# Side-chain swaps in a minibinder against a single-stranded DNA-binding protein

The target is the single-stranded DNA-binding protein of Carnobacterium maltaromaticum.

Target sequence: MNSVNLVGRITNTPEIKYHKDNAHCSFSIVSELSGIDKVTKKPKTTVILCQVWGKMAENLCKYQAKGSLISIQNGEIETSSWVDGNVTKYVTKVQIRPWSSIKYLESSSVTENRVLQSIDKEAQAYEQGI

Starting binder: GKKLDEKEYEKYKKEIEKEIEKIEKHIKKNKKLKKKVDKFFKVIKKKLKNKKITKKTYKRIIELLKELYILVLRKA

In silico complex, binder last:
């Protein structure tokens, strides 16, 4: 069995891409690890590369942004390799397959407040010349 | 922040204006959101006019505009 269940926040607003009308989206999430980072006083974290296809990619990119809290159920861990010069390179991703599910764990009002606060902070910095 | 040459500046200006236009098309029905968004756009446009955009600032503006676009789409 190759199945992973994850909860995390999207690290950068996802962008939809098309290859011959096939939608796909590569994105990452930050998930909590066990233990506390003593310097930041927050849970330790890890970044997980993800990929999603088709209608699920379209829905993710339409409705989710940086900081969105999501769950992935029954993702498939896949490591790809290729030769680049004399070196074999590897990348590991969580593939979100047709039998996988994504759930959106935050209300739209929480997302709205976070985005609007970011806008206000940035606008204030520009007006003050910072 | 490094100063941008004229060619890079025009590229970034056009990309920012394109993202603003996308948002403006979808936001007309939400007066509260439109008011806050228009304030932000005014500040961005002033910054673009003064050519005070570094590459770092451009990336930050684009990131915020993309987040805002998603928010506007969810409210449509």
């Amino acid at each position: 069995m190759n199945s992973v269940n994850l909860v995390g926040r999207i690290t950068n607003t996802p962008e939809i891409k098309y290859h011959k009308d096939n939608a796909h989206c590569s994105f990452s999430i930050v998930s909590e690890l066990s233990g506390i980072d003593k310097v930041t006083k927050k849970p330790k974290t890890t970044v997980i590369l993800c990929q999603v296809w088709g209608k699920m990619a379209e829905n993710l990119c339409k409705y989710q942004a940086k900081g969105s809290l999501i769950s992935i159920q029954n993702g498939e861990i896949e490591t790809s390799s290729w030769v680049d010069g004399n070196v074999t390179k590897y990348v590991t991703k969580v593939q979100i397959r047709p039998w996988s599910s994504i759930k959106y764990l935050e209300s739209s009002s929480v997302t709205e407040n976070r985005v609007l606060q970011s806008i206000d902070k940035e606008a204030q910095a520009y007006e003050q010349g910072i | 922040g490094k100063k941008l040459d004229e060619k890079e500046y025009e590229k970034y200006k056009k990309e920012i204006e394109k993202e603003i236009e996308k948002i403006e098309k979808h936001i007309k029905k939400n007066k509260k959101l439109k008011k806050k968004v228009d304030k932000f756009f005014k500040v961005i446009k002033k910054k673009l006019k003064n050519k005070k955009i570094t590459k770092k600032t451009y990336k930050r503006i684009i990131e915020l505009l993309k987040e805002l676009y998603i928010l506007v789409l969810r409210k449509a």

All structures and binding effects described here were predicted by computation, and none was measured.

## Helix 3 and the neighbouring helix 2

The starting design served as the first parent, the design against which variants were compared. The first variant combined L68H and I70Y in binder helix 3, where Leu68 lay against target Val115 and Ile70 against target Tyr63, Gln64 and Ala65. Predicted binding was much weaker. No reliable binding arrangement emerged, perhaps because histidine was too polar for its site or tyrosine too bulky.

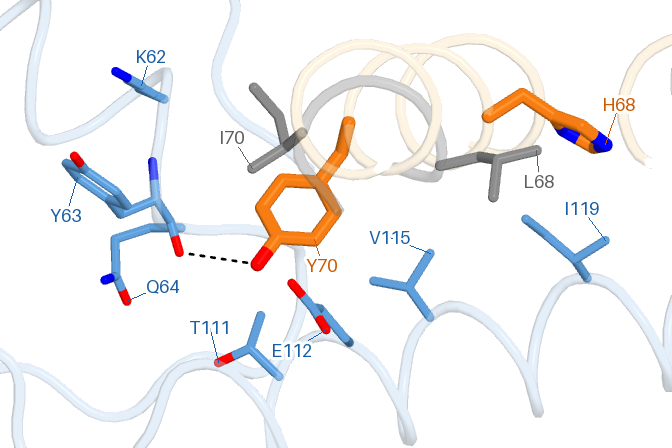
I70Y and L68H near target Tyr63, Gln64 and Val115, with old side chains in gray, new ones in orange and target residues in blue. Dashes in these pictures mark polar contacts in a single prediction; some don't hold up in repeat predictions, and the text doesn't count them.

L33R and K75E replaced a helix 2 leucine touching target Leu116 and a helix 3 lysine that formed a salt bridge with target Glu112. Predicted binding stayed about the same, so the parent was kept. The binder shifted: Arg33 took over the bridge to Glu112, and Glu75 hydrogen-bonded to target Ser108. One positive charge apparently stood in for another.

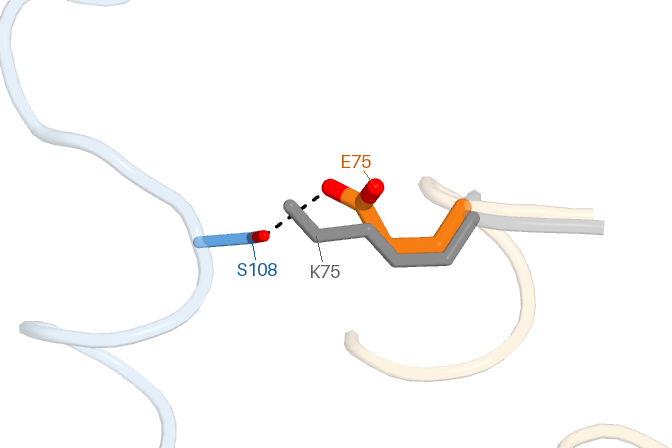
K75E beside target Ser108, with the parent superimposed on the new pose.

Next came I61V and R74A. Binder Ile61 had rested on target Tyr126, while Arg74 lay against target Tyr63 and hydrogen-bonded to target Thr111. This pair gave far weaker predicted binding and no dependable model of the complex. Both swaps shortened side chains, possibly loosening both ends of helix 3.

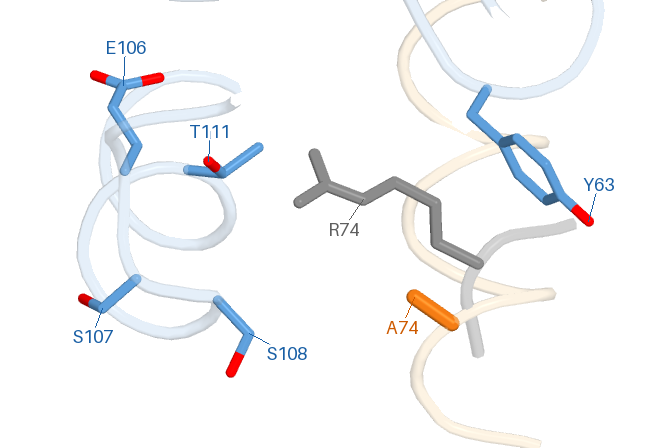
R74A near target Tyr63, Ser108 and Thr111.

L33F and L64F put aromatic rings in place of binder leucines, the first touching target Leu116 and the second target Ser118 and Glu122. Predicted binding hardly changed, and the parent stayed. Phe33 additionally reached target Val115, and Phe64 target Ile119, but the binder moved and its Lys66 lost a salt bridge to target Glu15. Gains and losses may have cancelled.

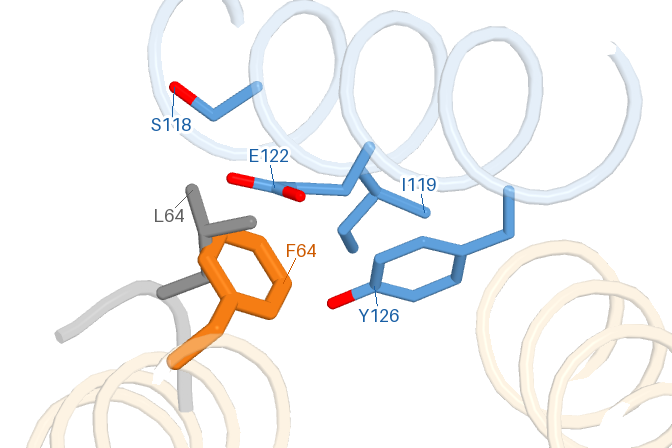
L64F among target Ser118, Ile119, Glu122 and Tyr126.

## Around target Val115, Ile119 and Lys66

F40Y and L71A altered both contacting helices. Binder Phe40 had covered target Ile119, and Leu71 had nestled among target Glu112, Val115 and Leu116. Binding was predicted to be much weaker, with no clear placement for the binder. Tyrosine's hydroxyl may have been costly to bury, or alanine may have left a gap.

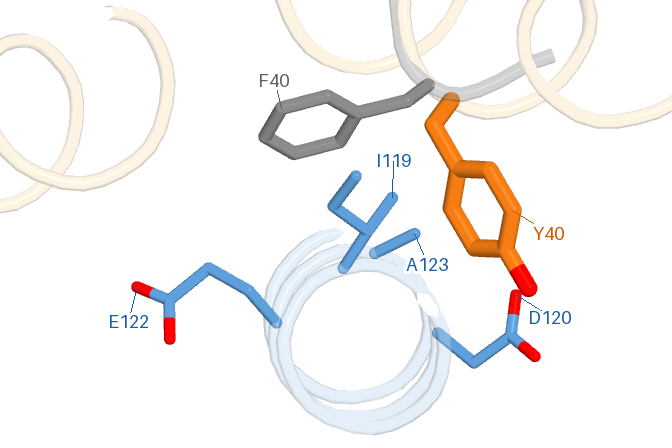
F40Y near target Ile119 and Ala123, with the variant overlaid on the parent's pose.

F40M changed the same phenylalanine, and R60Q replaced a helix 3 arginine paired with target Glu122. The variant had far weaker predicted binding, and its position was uncertain. Flexible methionine lacks the ring's flat surface, and neutral glutamine cannot form a salt bridge, so either loss could have mattered.

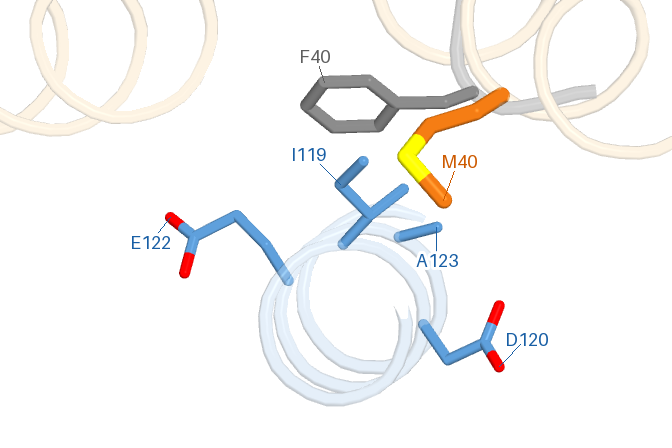
F40M near target Ile119 and Glu122, with the variant overlaid on the parent's pose.

E67R and I70K added positive charge to helix 3. Binder Glu67 had touched target Lys66 and Val115, and Ile70 the target stretch from Tyr63 to Ala65. Predicted binding was essentially level, leaving the parent in place. Arg67 kept the old contacts and added target Ala65, while Lys70 turned to hydrogen-bond with the backbone of target Pro14 and Cys61. Binder Leu33 lost touch with target Leu116, which may have helped offset these gains.

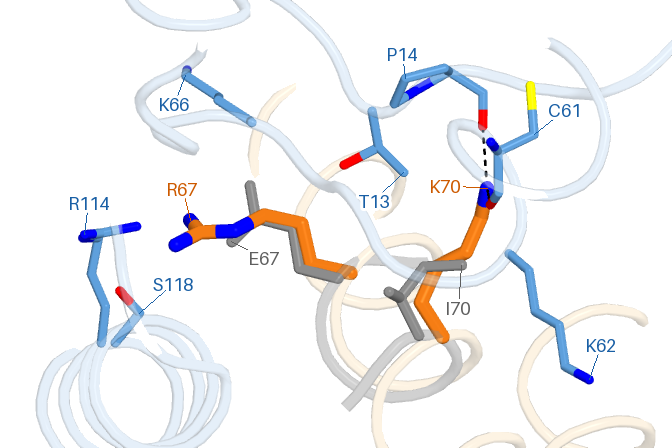
I70K and E67R near target Thr13, Pro14, Cys61 and Lys66.

In E63M with L71N, the binder gave up a glutamate bridged to target Lys66 and the leucine beside target Val115 and Leu116. Weaker predicted binding followed, without a trustworthy pose. The likely costs were the missing charge pair and a polar amide facing nonpolar side chains.

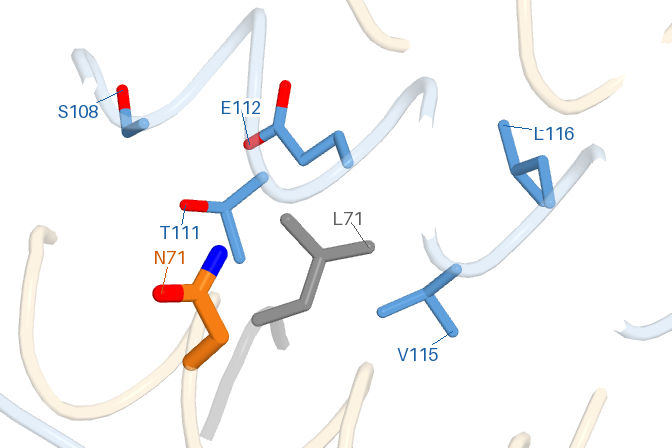
L71N near target Glu112, Val115 and Leu116.

## Along the target helix from Glu112 to Glu127

F40W and R60H revisited the binder's ring on target Ile119 and its arginine on target Glu122. Predicted binding weakened, and the complex could not be modelled with confidence. Tryptophan may have crowded the site, while histidine is shorter than arginine and usually uncharged.

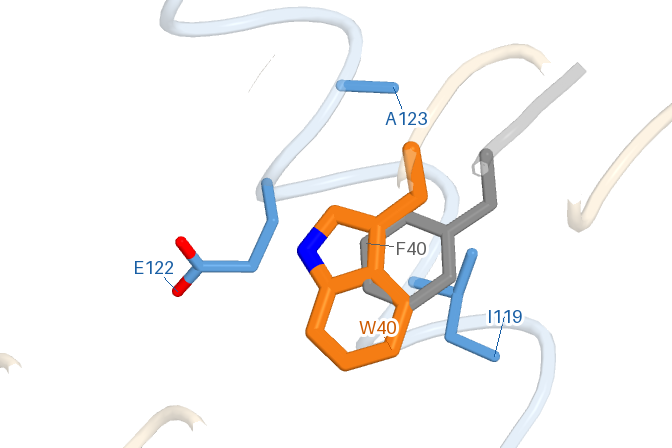
F40W beside target Ile119, Glu122 and Ala123.

T57V and R60F made the start of helix 3 more hydrophobic. Binder Thr57 had touched target Tyr126, close to the bridge from Arg60 to target Glu122. The result was much weaker predicted binding, with no settled arrangement. Removal of the positive charge, common to every Arg60 swap, was a plausible cause, though none was tested alone.

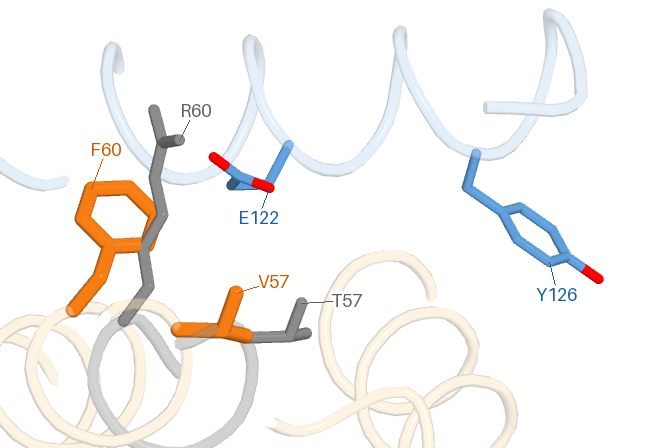
R60F and T57V near target Glu122 and Tyr126.

K39R changed a helix 2 lysine that had no consistent target contact, and I70V trimmed the isoleucine against target Tyr63, Gln64 and Ala65. Predicted binding was stronger, and this variant became the parent. Arg39 formed salt bridges with target Asp120 and Glu127, while Val70 kept the isoleucine's partners. Arginine's broad charged tip probably suited these acids, although the valine may also have contributed.

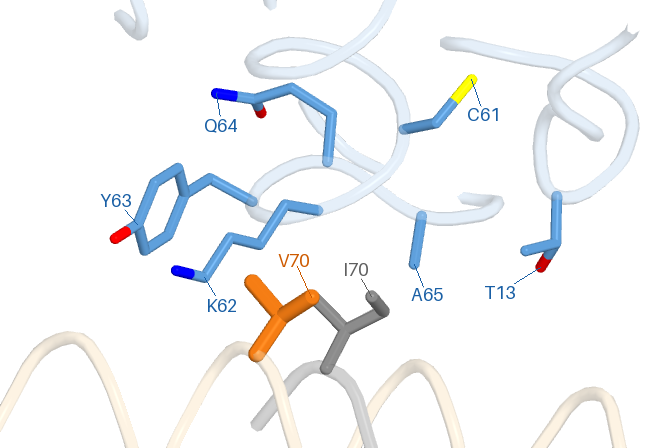
I70V beside target Tyr63, Gln64 and Ala65.

On this new parent, L64R and L71N replaced a leucine touching target Glu122 and another touching target Thr111, Glu112 and Val115. The variant was predicted to bind more weakly. Arg64 bridged to Glu122 and touched target Ile119, but Asn71 lost contact with Glu112, and binder Arg39 let go of target Asp120. The new bridge apparently could not repay those losses and the added polarity.

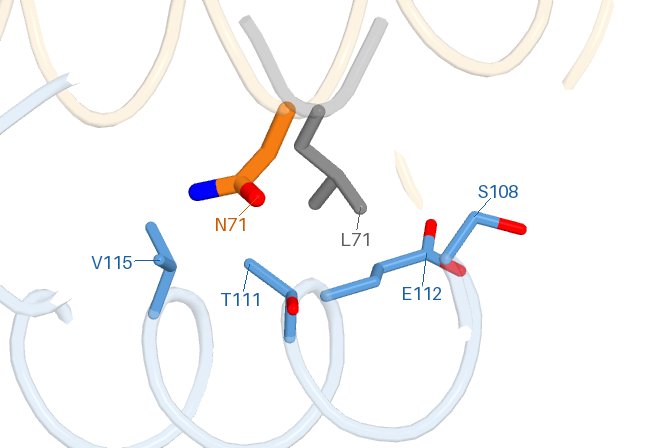
L71N near target Thr111, Glu112 and Val115.

F40Y was then paired with L68K. In this parent, Phe40 lay against target Ile119, Glu122 and Ala123, and Leu68 against target Val115 and Ile119. Predicted binding became far weaker, and no convincing complex formed. Both swaps brought polar groups to a nonpolar patch, where shedding their water would probably be costly.

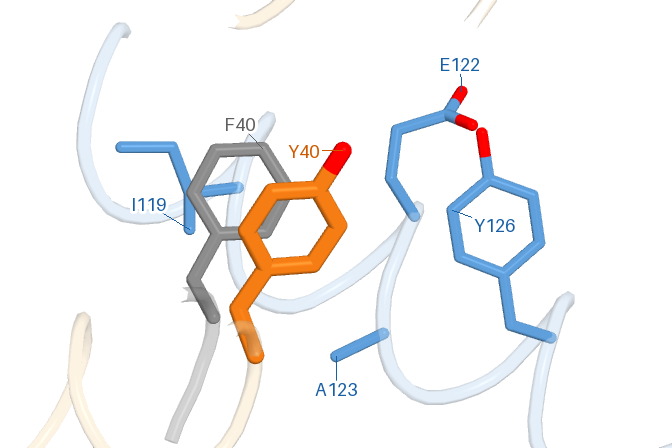
F40Y among target Ile119, Glu122, Ala123 and Tyr126.

## The end of helix 3 and the middle of helix 2

L71Y and R74M replaced the binder leucine by target Thr111, Glu112 and Val115, and the arginine hydrogen-bonded to target Gln64 and the backbone of Tyr63. Much weaker binding was predicted, with the binder's location unresolved. Tyrosine may not have fitted, and methionine could not supply arginine's hydrogen bonds.

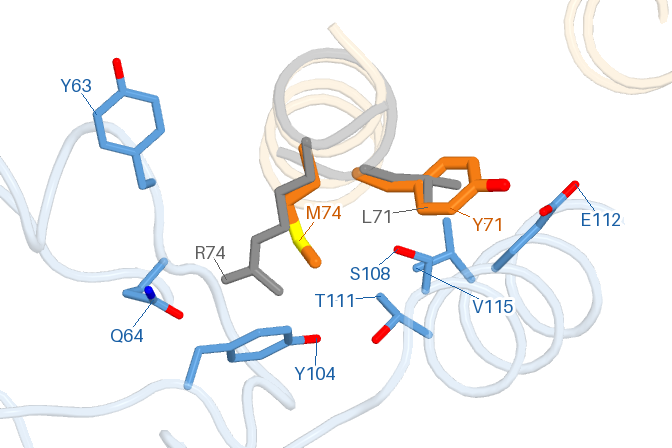
L71Y and R74M near target Tyr63, Gln64 and Val115, with the variant overlaid on the parent's pose.

L33M and L71M exchanged the binder leucines on target Leu116 and Val115 for methionines. There was little change in predicted binding, and the parent was retained. Met33 only grazed Leu116, while Met71 reached it and kept target Glu112 and Val115. A flexible nonpolar chain of similar size seemed an adequate substitute.

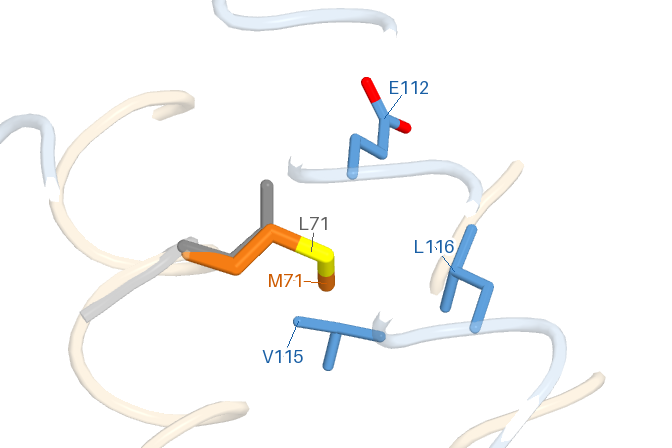
L71M beside target Glu112, Val115 and Leu116, with the parent superimposed on the new pose.

R39E and K75L changed the binder's arginine bridged to target Asp120 and Glu127 and its lysine bridged to target Glu112. Predicted binding came out weaker. Glu39 found no lasting partner, and Leu75 scarcely reached Glu112. Unlike the variant with L33R and K75E, this one supplied no replacement positive charge, and Glu39 was probably repelled by the nearby acids.

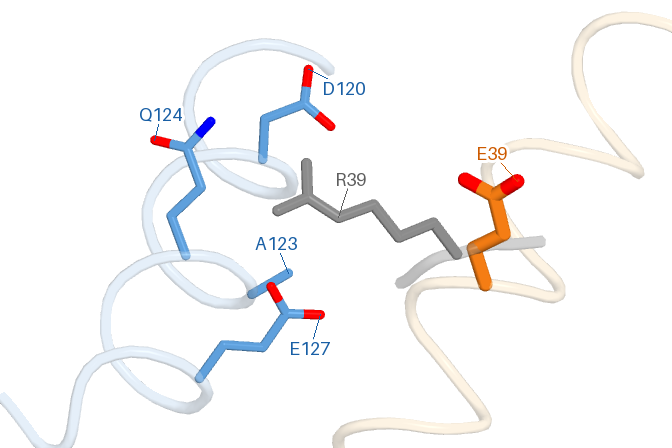
R39E near target Asp120, Ala123 and Glu127.

E67S and L71V shortened helix 3 side chains: Glu67 had touched target Ala65 and Lys66, and Leu71 target Thr111, Glu112 and Val115. Predicted binding was much stronger, and both swaps were kept. Ser67 now touched Val115, and Val71 held Glu112 and Val115. On helix 2, Lys46 met target Tyr126 and Lys47 bridged to target Glu122, while Thr57 and Ile61 on helix 3 left Tyr126. Smaller side chains may have let the helices settle more favorably, but neither swap can be credited alone.

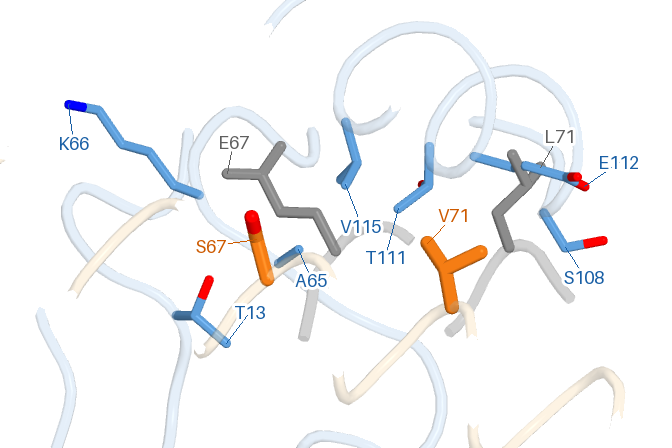
L71V and E67S near target Lys66, Glu112 and Val115.

## The resulting interface

That variant was the best overall. It carried K39R, E67S, I70V and L71V, with a confidently modelled interface and far stronger predicted binding than the start.

Final binder: GKKLDEKEYEKYKKEIEKEIEKIEKHIKKNKKLKKKVDRFFKVIKKKLKNKKITKKTYKRIIELLKSLYVVVLRKA

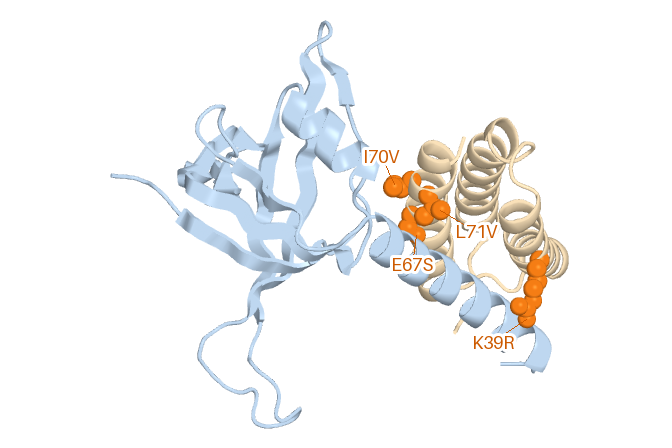
The whole final complex, with the target in pale blue, the binder in pale orange and side chains that differ from the start as orange spheres.

## What this target wants from a binder

Because every variant paired its swaps, preferences at single positions are inferences. The predictions favor a nonpolar core over target Val115 and Ile119, built from binder Phe40, Leu64, Leu68 and a moderately sized residue at 71. Valine there belonged to the best design, and leucine and methionine also served. Compact Ser67 and Val70 suited the neighbouring surface, although longer, charged residues were tolerated together.

Around that core, the predictions favor positive charges facing the target's acids: binder Lys36 at Asp120, Arg39 at Glu127, Lys47 and Arg60 at Glu122, and Lys75 at Glu112. Binder Arg74 supplied hydrogen bonds at one end, while Val43, Lys46 and Lys47 covered target Tyr126 at the other.

The swaps to avoid, judging by predicted binding, are replacements of binder Phe40, Arg60 or Arg74, polar residues at 68, an acid at 39, tyrosine at 70, and alanine, asparagine or tyrosine at 71.